# Mutating a nanobody against a LysR-type helix-turn-helix protein

The target is an HTH lysR-type domain-containing protein from Pseudomonadota.

Target sequence: MLDNLRGMAVFASVVGHGSFSGSARELGITTSAVSQQIRSLENELGVVLLHRSTRKLSLTEAGESFYESAKMWSARLSKVESKLINCVMS

Starting nanobody, numbered sequentially rather than by an antibody scheme: QVQLQESGGGLVQPGGSLRLSCAASGDILSMLITGWYRQAPGHQRELVAVKFNSGTESYTESVKGRFTISRDNARKMVYLQMNSLKPEDTAVYYCNAFILQRVGSSLRVYPYWGQGTQVTVSS

The two are predicted to dock like this:
């Protein structure tokens, strides 16, 4: 299994729910775990996807385009690989 | 603006080796994720190997131990070394990259695909 793609799926979940807590609730993990998965993804990419604020969730411009790019990318893959983008949701 | 061009495909006997190359050109700040995918006739495109900007690699199970992804960031090249090739590896191989680019005053990430290179493994 391609475990390093899990962070992309968690990121997509956060964007879809509009919050860390909403994603955490849906995925059955802690909010801290969601944040750590996204930070790990950002470290792997070398780019910041989310603004780190104490107020609310917001995406960087890179984060917005990365989210849209991941959707375009998954449309080109087999159902097995495209499910990796959403695997934590099921 | 950004183009990916694969090369190095061909016909090879079972057990043989090939090295695929992918040259990225254009206005590229960084290649965040690079990968190789393949598509056989009548099948969907499947992931073969991926390499993150951090250096982390992942491979589909059927190629582990036989294929190696690598990249040269200075030359903007991505490679796939394919050893111990089998008839099942016959496919068109595509290079893919998530590219960080400057668009005006903004930084954006876009996916790019190459045109593909044919690999045929046959006795």
């Amino acid at each position: 299994m391609l475990d390093n793609l899990r962070g992309m799926a968690v990121f997509a979940s956060v964007v879809g729910h509009g919050s860390f807590s909403g994603s955490a609730r849906e995925l059955g993990i802690t909010t801290s775990a969601v944040s750590q998965q996204i930070r790990s993804l950002e470290n792997e990419l070398g780019v910041v996807l989310l603004h780190r604020s104490t107020r609310k969730l917001s995406l960087t411009e890179a984060g917005e385009s990365f989210y849209e790019s991941a959707k375009m990318w998954s449309a080109r893959l087999s159902k097995v690989e495209s499910k990796l983008i959403n695997c934590v949701m099921s | 603006q950004v183009q990916l061009q694969e090369s190095g495909g061909g016909l090879v006997q079972p057990g043989g080796s090939l090295r695929l190359s992918c040259a990225a050109s254009g206005d590229i700040l960084s290649m965040l994720i690079t990968g190789w995918y393949r598509q056989a006739p009548g099948h969907q495109r499947e992931l073969v190997a991926v390499k993150f900007n951090s250096g982390t690699e992942s491979y589909t199970e059927s190629v582990k131990g036989r294929f190696t992804i690598s990249r040269d960031n200075a030359r903007k090249m991505v490679y796939l070394q394919m050893n111990s090739l089998k008839p099942e590896d016959t496919a068109v191989y595509y290079c893919n990259a998530f590219i960080l680019q400057r668009v005006g005053s903004s930084l954006r990430v876009y996916p790019y695909w190459g045109q593909g290179t044919q690999v045929t493994v046959s006795s």

Every structure and binding effect described here is a computational prediction, not a measurement.

## L32F, N53W and S58W

Given L32F in CDR1 and N53W and S58W in CDR2, predicted binding drops sharply. In the starting design, the current lead, Leu32 and Asn53 rest against target Leu45, while Asn53 hydrogen-bonds to its backbone and Ser58 to target Asn4. Three aromatic rings may crowd this patch, but the candidate has no reliable modelled pose to check.

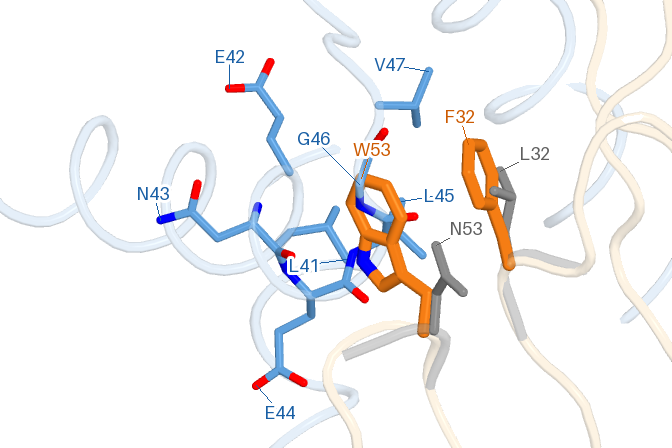
N53W and L32F, overlaid on the earlier pose near target Glu44, Leu45 and Val47, with old side chains gray, new ones orange and target residues blue. Dashes in these pictures mark polar contacts in a single prediction; the discussion ignores those that don't recur across predictions.

## L32I, I33V and E57Y

The candidate with L32I and I33V in CDR1 and E57Y in CDR2 is predicted to bind far more loosely than the current lead. Ile33 ordinarily fits against target Met8, Leu45 and Phe66, with Leu32 alongside; Glu57 only grazes target Asn4. Shorter valine might underfill that hydrophobic patch, though no dependable pose emerges to confirm it.

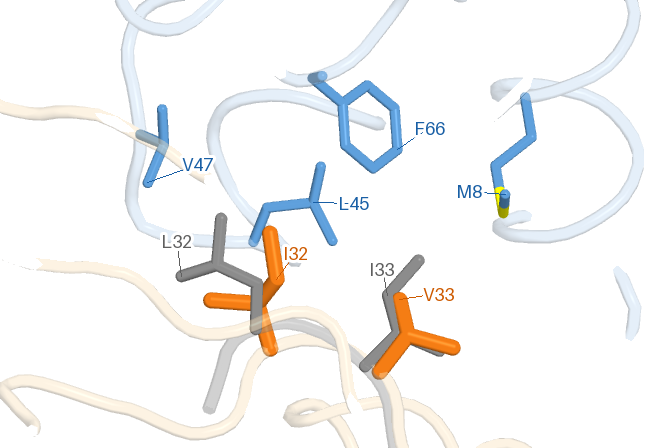
L32I and I33V beside target Met8, Leu45, Val47 and Phe66.

## S58Y, V109L and P111H

Under S58Y in CDR2 and V109L and P111H in CDR3, predicted binding is severely impaired. In the current lead, Ser58 bonds to target Asn4, the Val109 backbone bonds to target Ser65 and Ser69, and Pro111 lies against target Ser69 and Met72. Larger residues may disturb this close fit along the helix; the candidate's placement is unresolved.

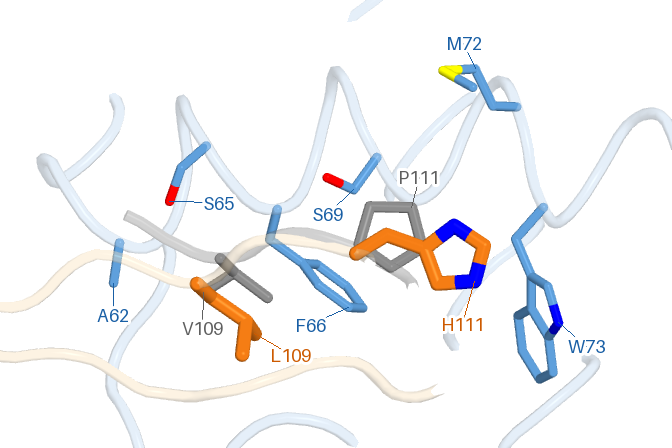
V109L and P111H along target Ser65, Phe66, Ser69 and Met72.

## L32P, N53L and F98M

With L32P in CDR1, N53L in CDR2 and F98M in CDR3, the modelled complex weakens greatly. Proline constrains the backbone, leucine cannot make Asn53's side-chain hydrogen bond, and methionine replaces a ring seated against target Phe66, Ser69, Ala70 and Trp73. With no trustworthy pose, their effects cannot be separated.

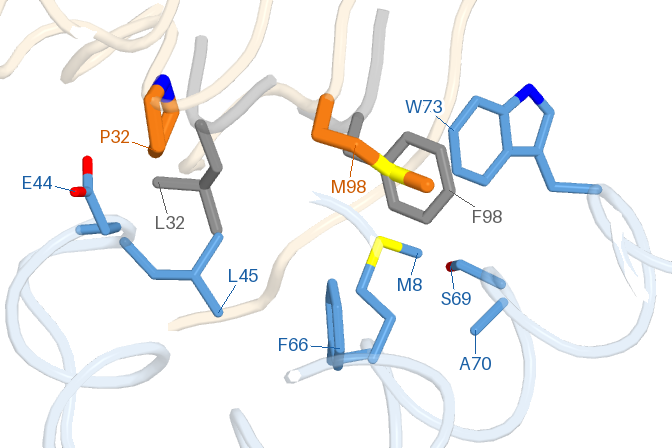
F98M and L32P with target Leu45, Phe66, Ala70 and Trp73.

## L32F, S106W and Y110H

Taken together, L32F in CDR1 and S106W and Y110H in CDR3 appear strongly to disfavor predicted binding. The mutations enlarge the residue facing target Leu45, remove the hydroxyl bonded to target Glu61, and replace a tyrosine that only brushes target Ser69. No convincing pose results. Every candidate mutating Leu32 has fared badly, but always alongside other mutations.

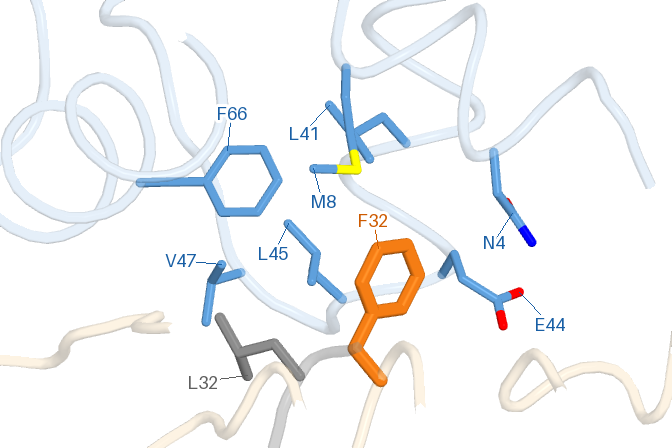
L32F near target Met8, Leu45, Val47 and Phe66.

## F52M, N53A and T56I

As for F52M, N53A and T56I, all in CDR2, the binder is expected to bind much worse. Phe52 normally covers target Asn4, Glu44 and Leu45, while Asn53 and Thr56 hydrogen-bond to the target's Leu45 backbone and Glu44, respectively. Losing the ring and both polar groups plausibly unseats the loop, although the candidate cannot be placed with confidence.

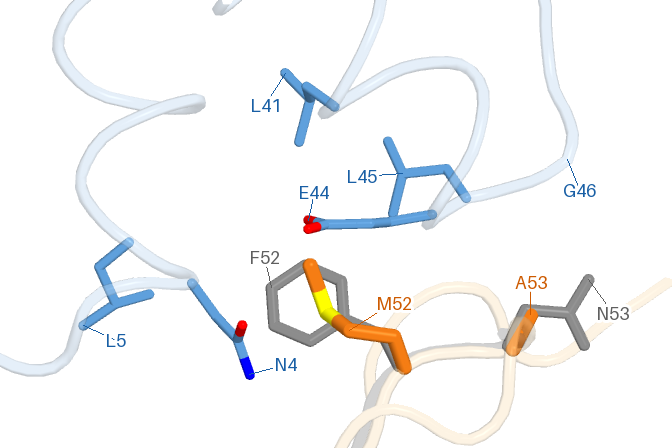
F52M and N53A facing target Asn4, Glu44 and Leu45.

## N96V

Given N96V in CDR3, predicted binding rises. Asn96 hydrogen-bonds to target Trp73, whereas valine packs against it, suggesting that this large aromatic residue is better served by a nonpolar neighbor. Elsewhere, framework Arg45 gains a hydrogen bond to the target's Arg76 backbone, and binder Ser106 packs against target Glu61. This candidate becomes the current lead.

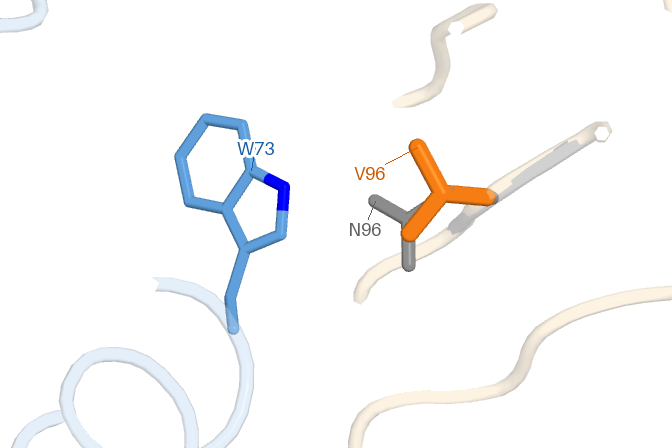
N96V beside target Trp73.

## N53R, T56S and F98M

The combination of N53R and T56S in CDR2 with F98M in CDR3 is predicted to bind more tightly than the current lead. Arg53 keeps the hydrogen bond to the target's Leu45 backbone and also reaches that of Gly46, as suits a long hydrogen-bond donor. Binder positions 54 and 56 lose side-chain bonds to target Glu44, and Met98 keeps the ring's contacts except target Met8. Binder Leu32 gains packing against target Val47. No mutation can be credited alone, and all three carry forward.

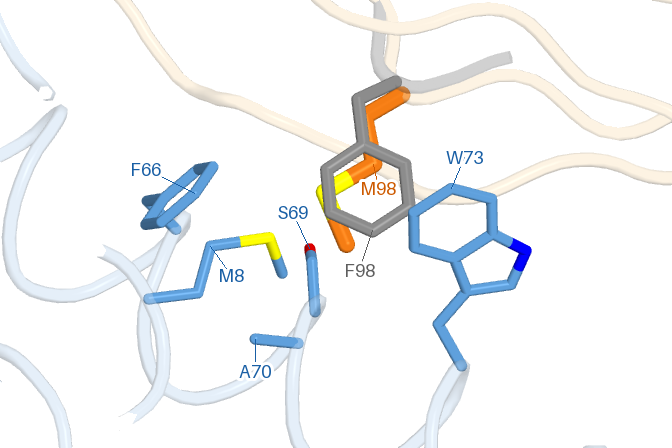
F98M among target Met8, Phe66, Ser69, Ala70 and Trp73.

## F52L, S54P and E57R

Under F52L, S54P and E57R in CDR2, predicted binding is badly impaired. Leucine removes the ring covering target Asn4, Glu44 and Leu45, and arginine reverses a peripheral charge. Proline lacks an amide hydrogen, so it could disrupt Ser54's backbone pairing with target Glu44. No credible pose is available to test these explanations.

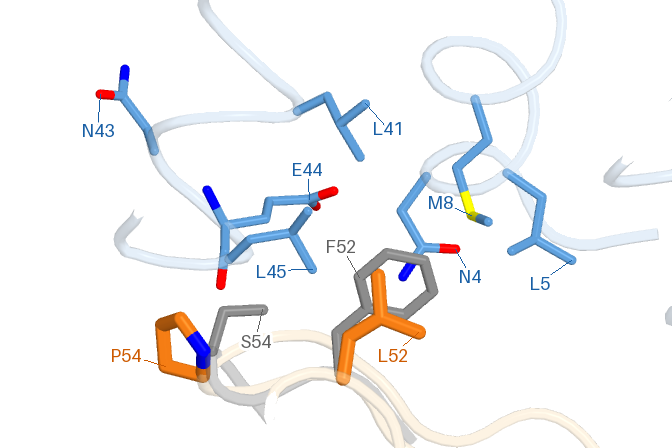
F52L and S54P near target Asn4, Glu44 and Leu45.

## V96W, M98F and L107F

With V96W, M98F and L107F in CDR3, the modelled complex strengthens. Trp96 packs against target Trp73 as valine did, but offers a broader surface. The restored Phe98 regains target Met8, and Phe107 retains leucine's backbone hydrogen bond with target Ala62. Although binder Ile33 and Arg53 lose some packing, the aromatic rings may fill the hydrophobic surface better. The three mutations, their shares unknown, enter the current lead.

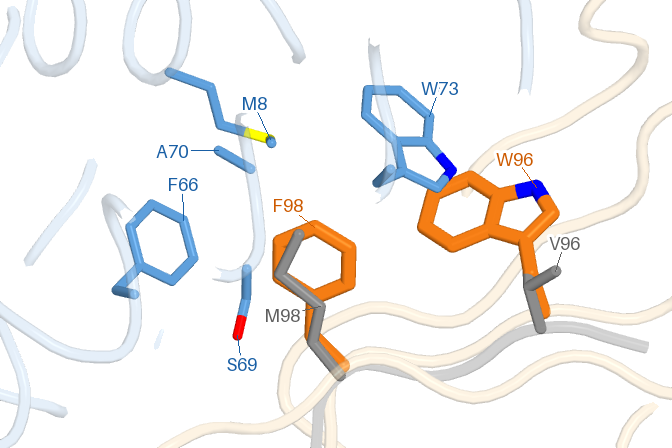
M98F and V96W against target Met8, Phe66 and Trp73.

## S56A

Taken on its own, S56A in CDR2 appears to disfavor predicted binding. Serine and alanine both make only marginal contact with target Asn4 and Glu44, so the contacts do not explain the loss. The hydroxyl may help the loop's shape or hydration, and Ser56 stays.

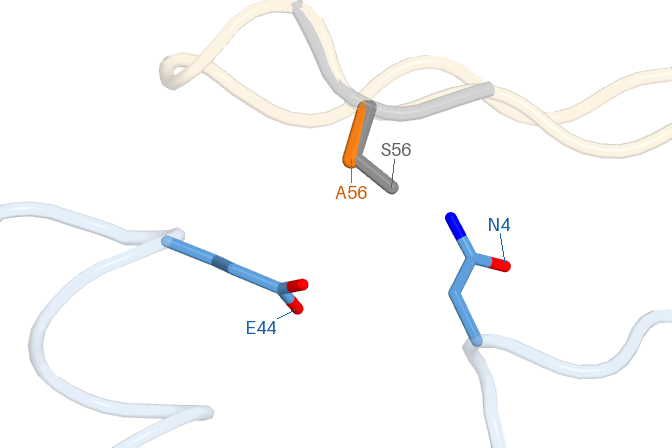
S56A near target Asn4 and Glu44.

## T34S, R53N and W96N

As for T34S in CDR1, R53N in CDR2 and W96N in CDR3, the binder is expected to bind far worse. Position 34 has no persistent target contact either way. Asn53 still bonds to the target's Leu45 backbone, but Asn96 scarcely reaches target Trp73. Framework Tyr37 shifts its hydrogen bond from target Arg76 to Trp73, and framework Arg45 loses its bond to the target's Arg76 backbone. Shrinking position 96 may cause this rearrangement.

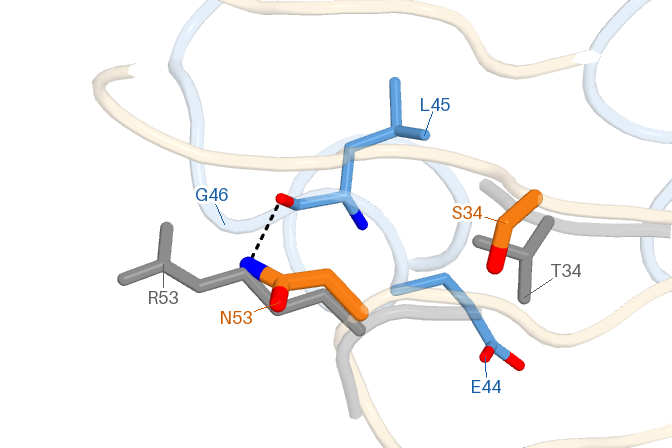
R53N and T34S, with target Glu44, Leu45 and Gly46.

## F98W, L100W and P111S

Given F98W, L100W and P111S in CDR3, predicted binding falls steeply. Tryptophan may overfill Phe98's site among target Met8, Phe66, Ala70 and Trp73, while serine gives up the rigid ring lying against target Met72. Leu100 only skims target Val47. The candidate finds no well-defined pose, leaving the cause uncertain.

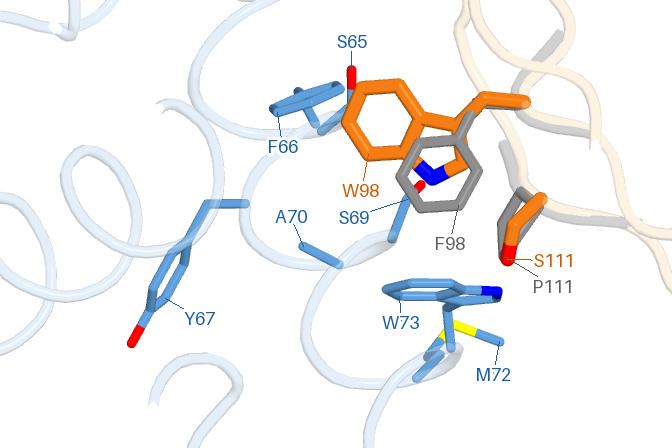
F98W and P111S, overlaid on the earlier pose along target Phe66, Ser69, Met72 and Trp73.

## R53N, W96N and F98M

The candidate with R53N in CDR2 and W96N and F98M in CDR3 is predicted to bind much more loosely than the current lead. Asn96 again makes little contact with target Trp73, the framework again loses its hydrogen bonds to target Arg76, and Met98 gives up target Met8. Since Met98 appeared in an earlier improvement, suspicion falls on the recurring pair, R53N and W96N. The isolated benefit of N96V points toward position 96.

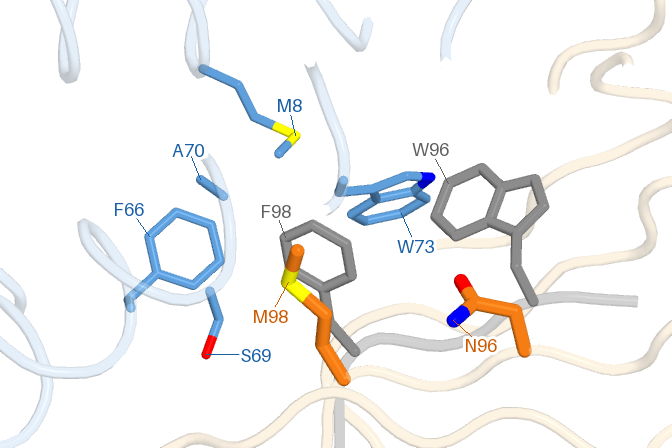
F98M and W96N near target Met8, Phe66 and Trp73.

## R108H

Under R108H in CDR3, predicted binding is essentially preserved. Histidine leans on target Ser65 just as arginine does, suggesting that a full positive charge is unnecessary here. New contacts elsewhere, including binder Leu100 with target Val47 and framework Trp113 with target Met72, bring no clear advantage. The current lead keeps Arg108.

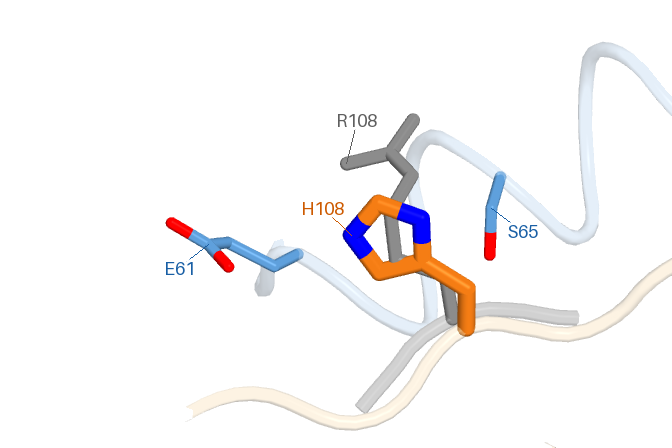
R108H beside target Glu61 and Ser65.

## S58L

Owing to S58L in CDR2, the modelled complex weakens greatly. Ser58 packs against target Leu2 and hydrogen-bonds to target Asn4; leucine loses both interactions and meets target Met1 and Leu5 instead. Binder Leu47 loses target Leu2 and Leu77, and binder Val50 loses target Leu5. The larger, nonpolar side chain seems to displace the target's N-terminus, which new polar contacts with target Glu44 and Glu61 do not offset. Ser58 stays.

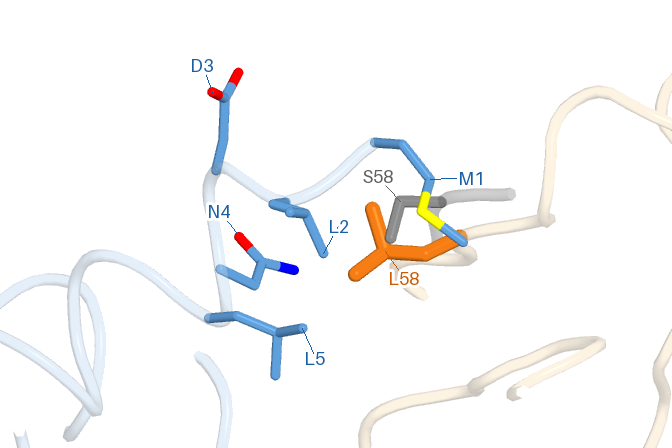
S58L beside target Met1, Leu2, Asn4 and Leu5.

## Y59K, W96R and L100F

Taken together, Y59K in CDR2 and W96R and L100F in CDR3 appear strongly to disfavor predicted binding. Tyr59 and Leu100 touch the target only lightly, whereas Trp96 packs against target Trp73. Arginine there would put positive charge on a hydrophobic surface near target Arg76, a plausible liability, but no reliable pose supports the inference.

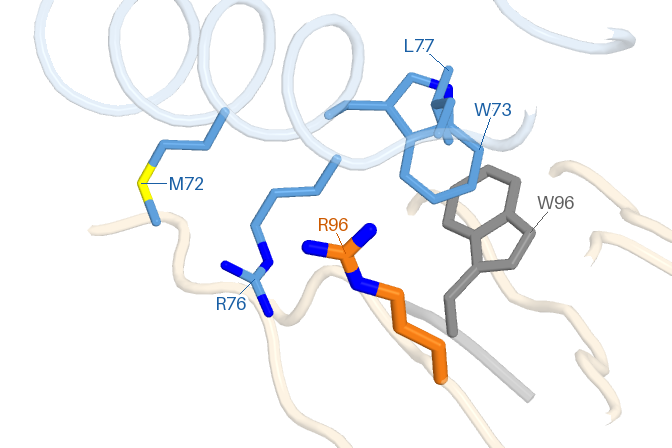
W96R near target Met72, Trp73, Arg76 and Leu77.

## F52Y, S54T and Y59D

As for F52Y, S54T and Y59D in CDR2, the binder is expected to bind far worse. Tyr52 bonds to the target's Asn4 backbone and meets target Leu41, but loses phenylalanine's packing against target Leu5 and Leu45. Thr54 adds bonds to the target's Asn43 and Glu44 backbone, and Asp59 remains peripheral. Binder Phe107 loses its backbone bond with target Ala62. The new hydrogen bonds may not repay the lost packing, though no mutation is isolated.

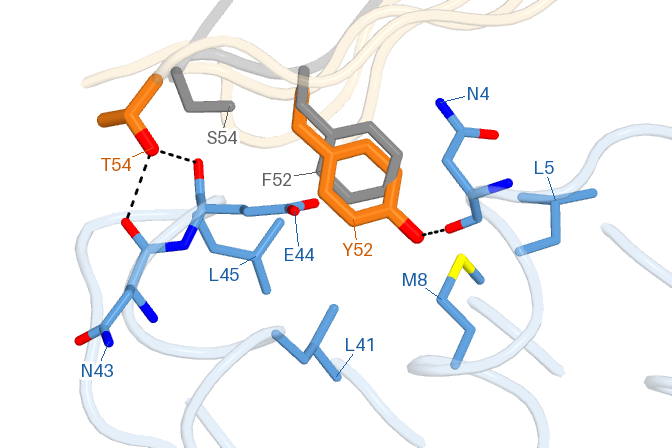
F52Y and S54T near target Asn4, Leu5, Asn43, Glu44 and Leu45.

## What the predictions favor

The best design carries N53R, T56S, N96W and L107F relative to the start. It has a confidently modelled interface and far better predicted binding.

Final sequence: QVQLQESGGGLVQPGGSLRLSCAASGDILSMLITGWYRQAPGHQRELVAVKFRSGSESYTESVKGRFTISRDNARKMVYLQMNSLKPEDTAVYYCWAFILQRVGSSFRVYPYWGQGTQVTVSS

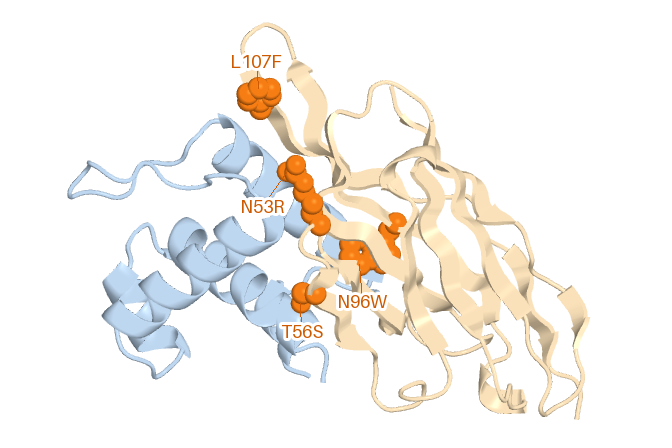
The final complex, with the target pale blue, the binder pale orange and side chains that differ from the start as orange spheres.

The predictions favor nonpolar packing on the target helix bearing Phe66 and Trp73. Binder position 96 does best with a hydrophobic residue, valine or the tryptophan of the best design, rather than asparagine. Phe98 spans target Met8 to Trp73, although methionine can serve. The backbones of binder residues 107 and 109 hydrogen-bond along this helix, position 108 accepts arginine or histidine, and framework Tyr37 and Arg45 hold target Arg76.

Around target Leu45, the favored binder has aliphatic Leu32 and Ile33, an unsubstituted phenyl ring at 52, a hydrogen-bond donor such as arginine at 53, and Ser54 paired with the target's Glu44 backbone. Most of these preferences rest on grouped mutations and remain tentative. Single mutations give firmer support to serine over alanine at 56 and to a small polar residue at 58, facing target Asn4.

The predictions argue against bulk at 58, a return to asparagine at 96 and, less certainly, charge at 96 or trading hydrophobic packing for extra hydrogen bonds.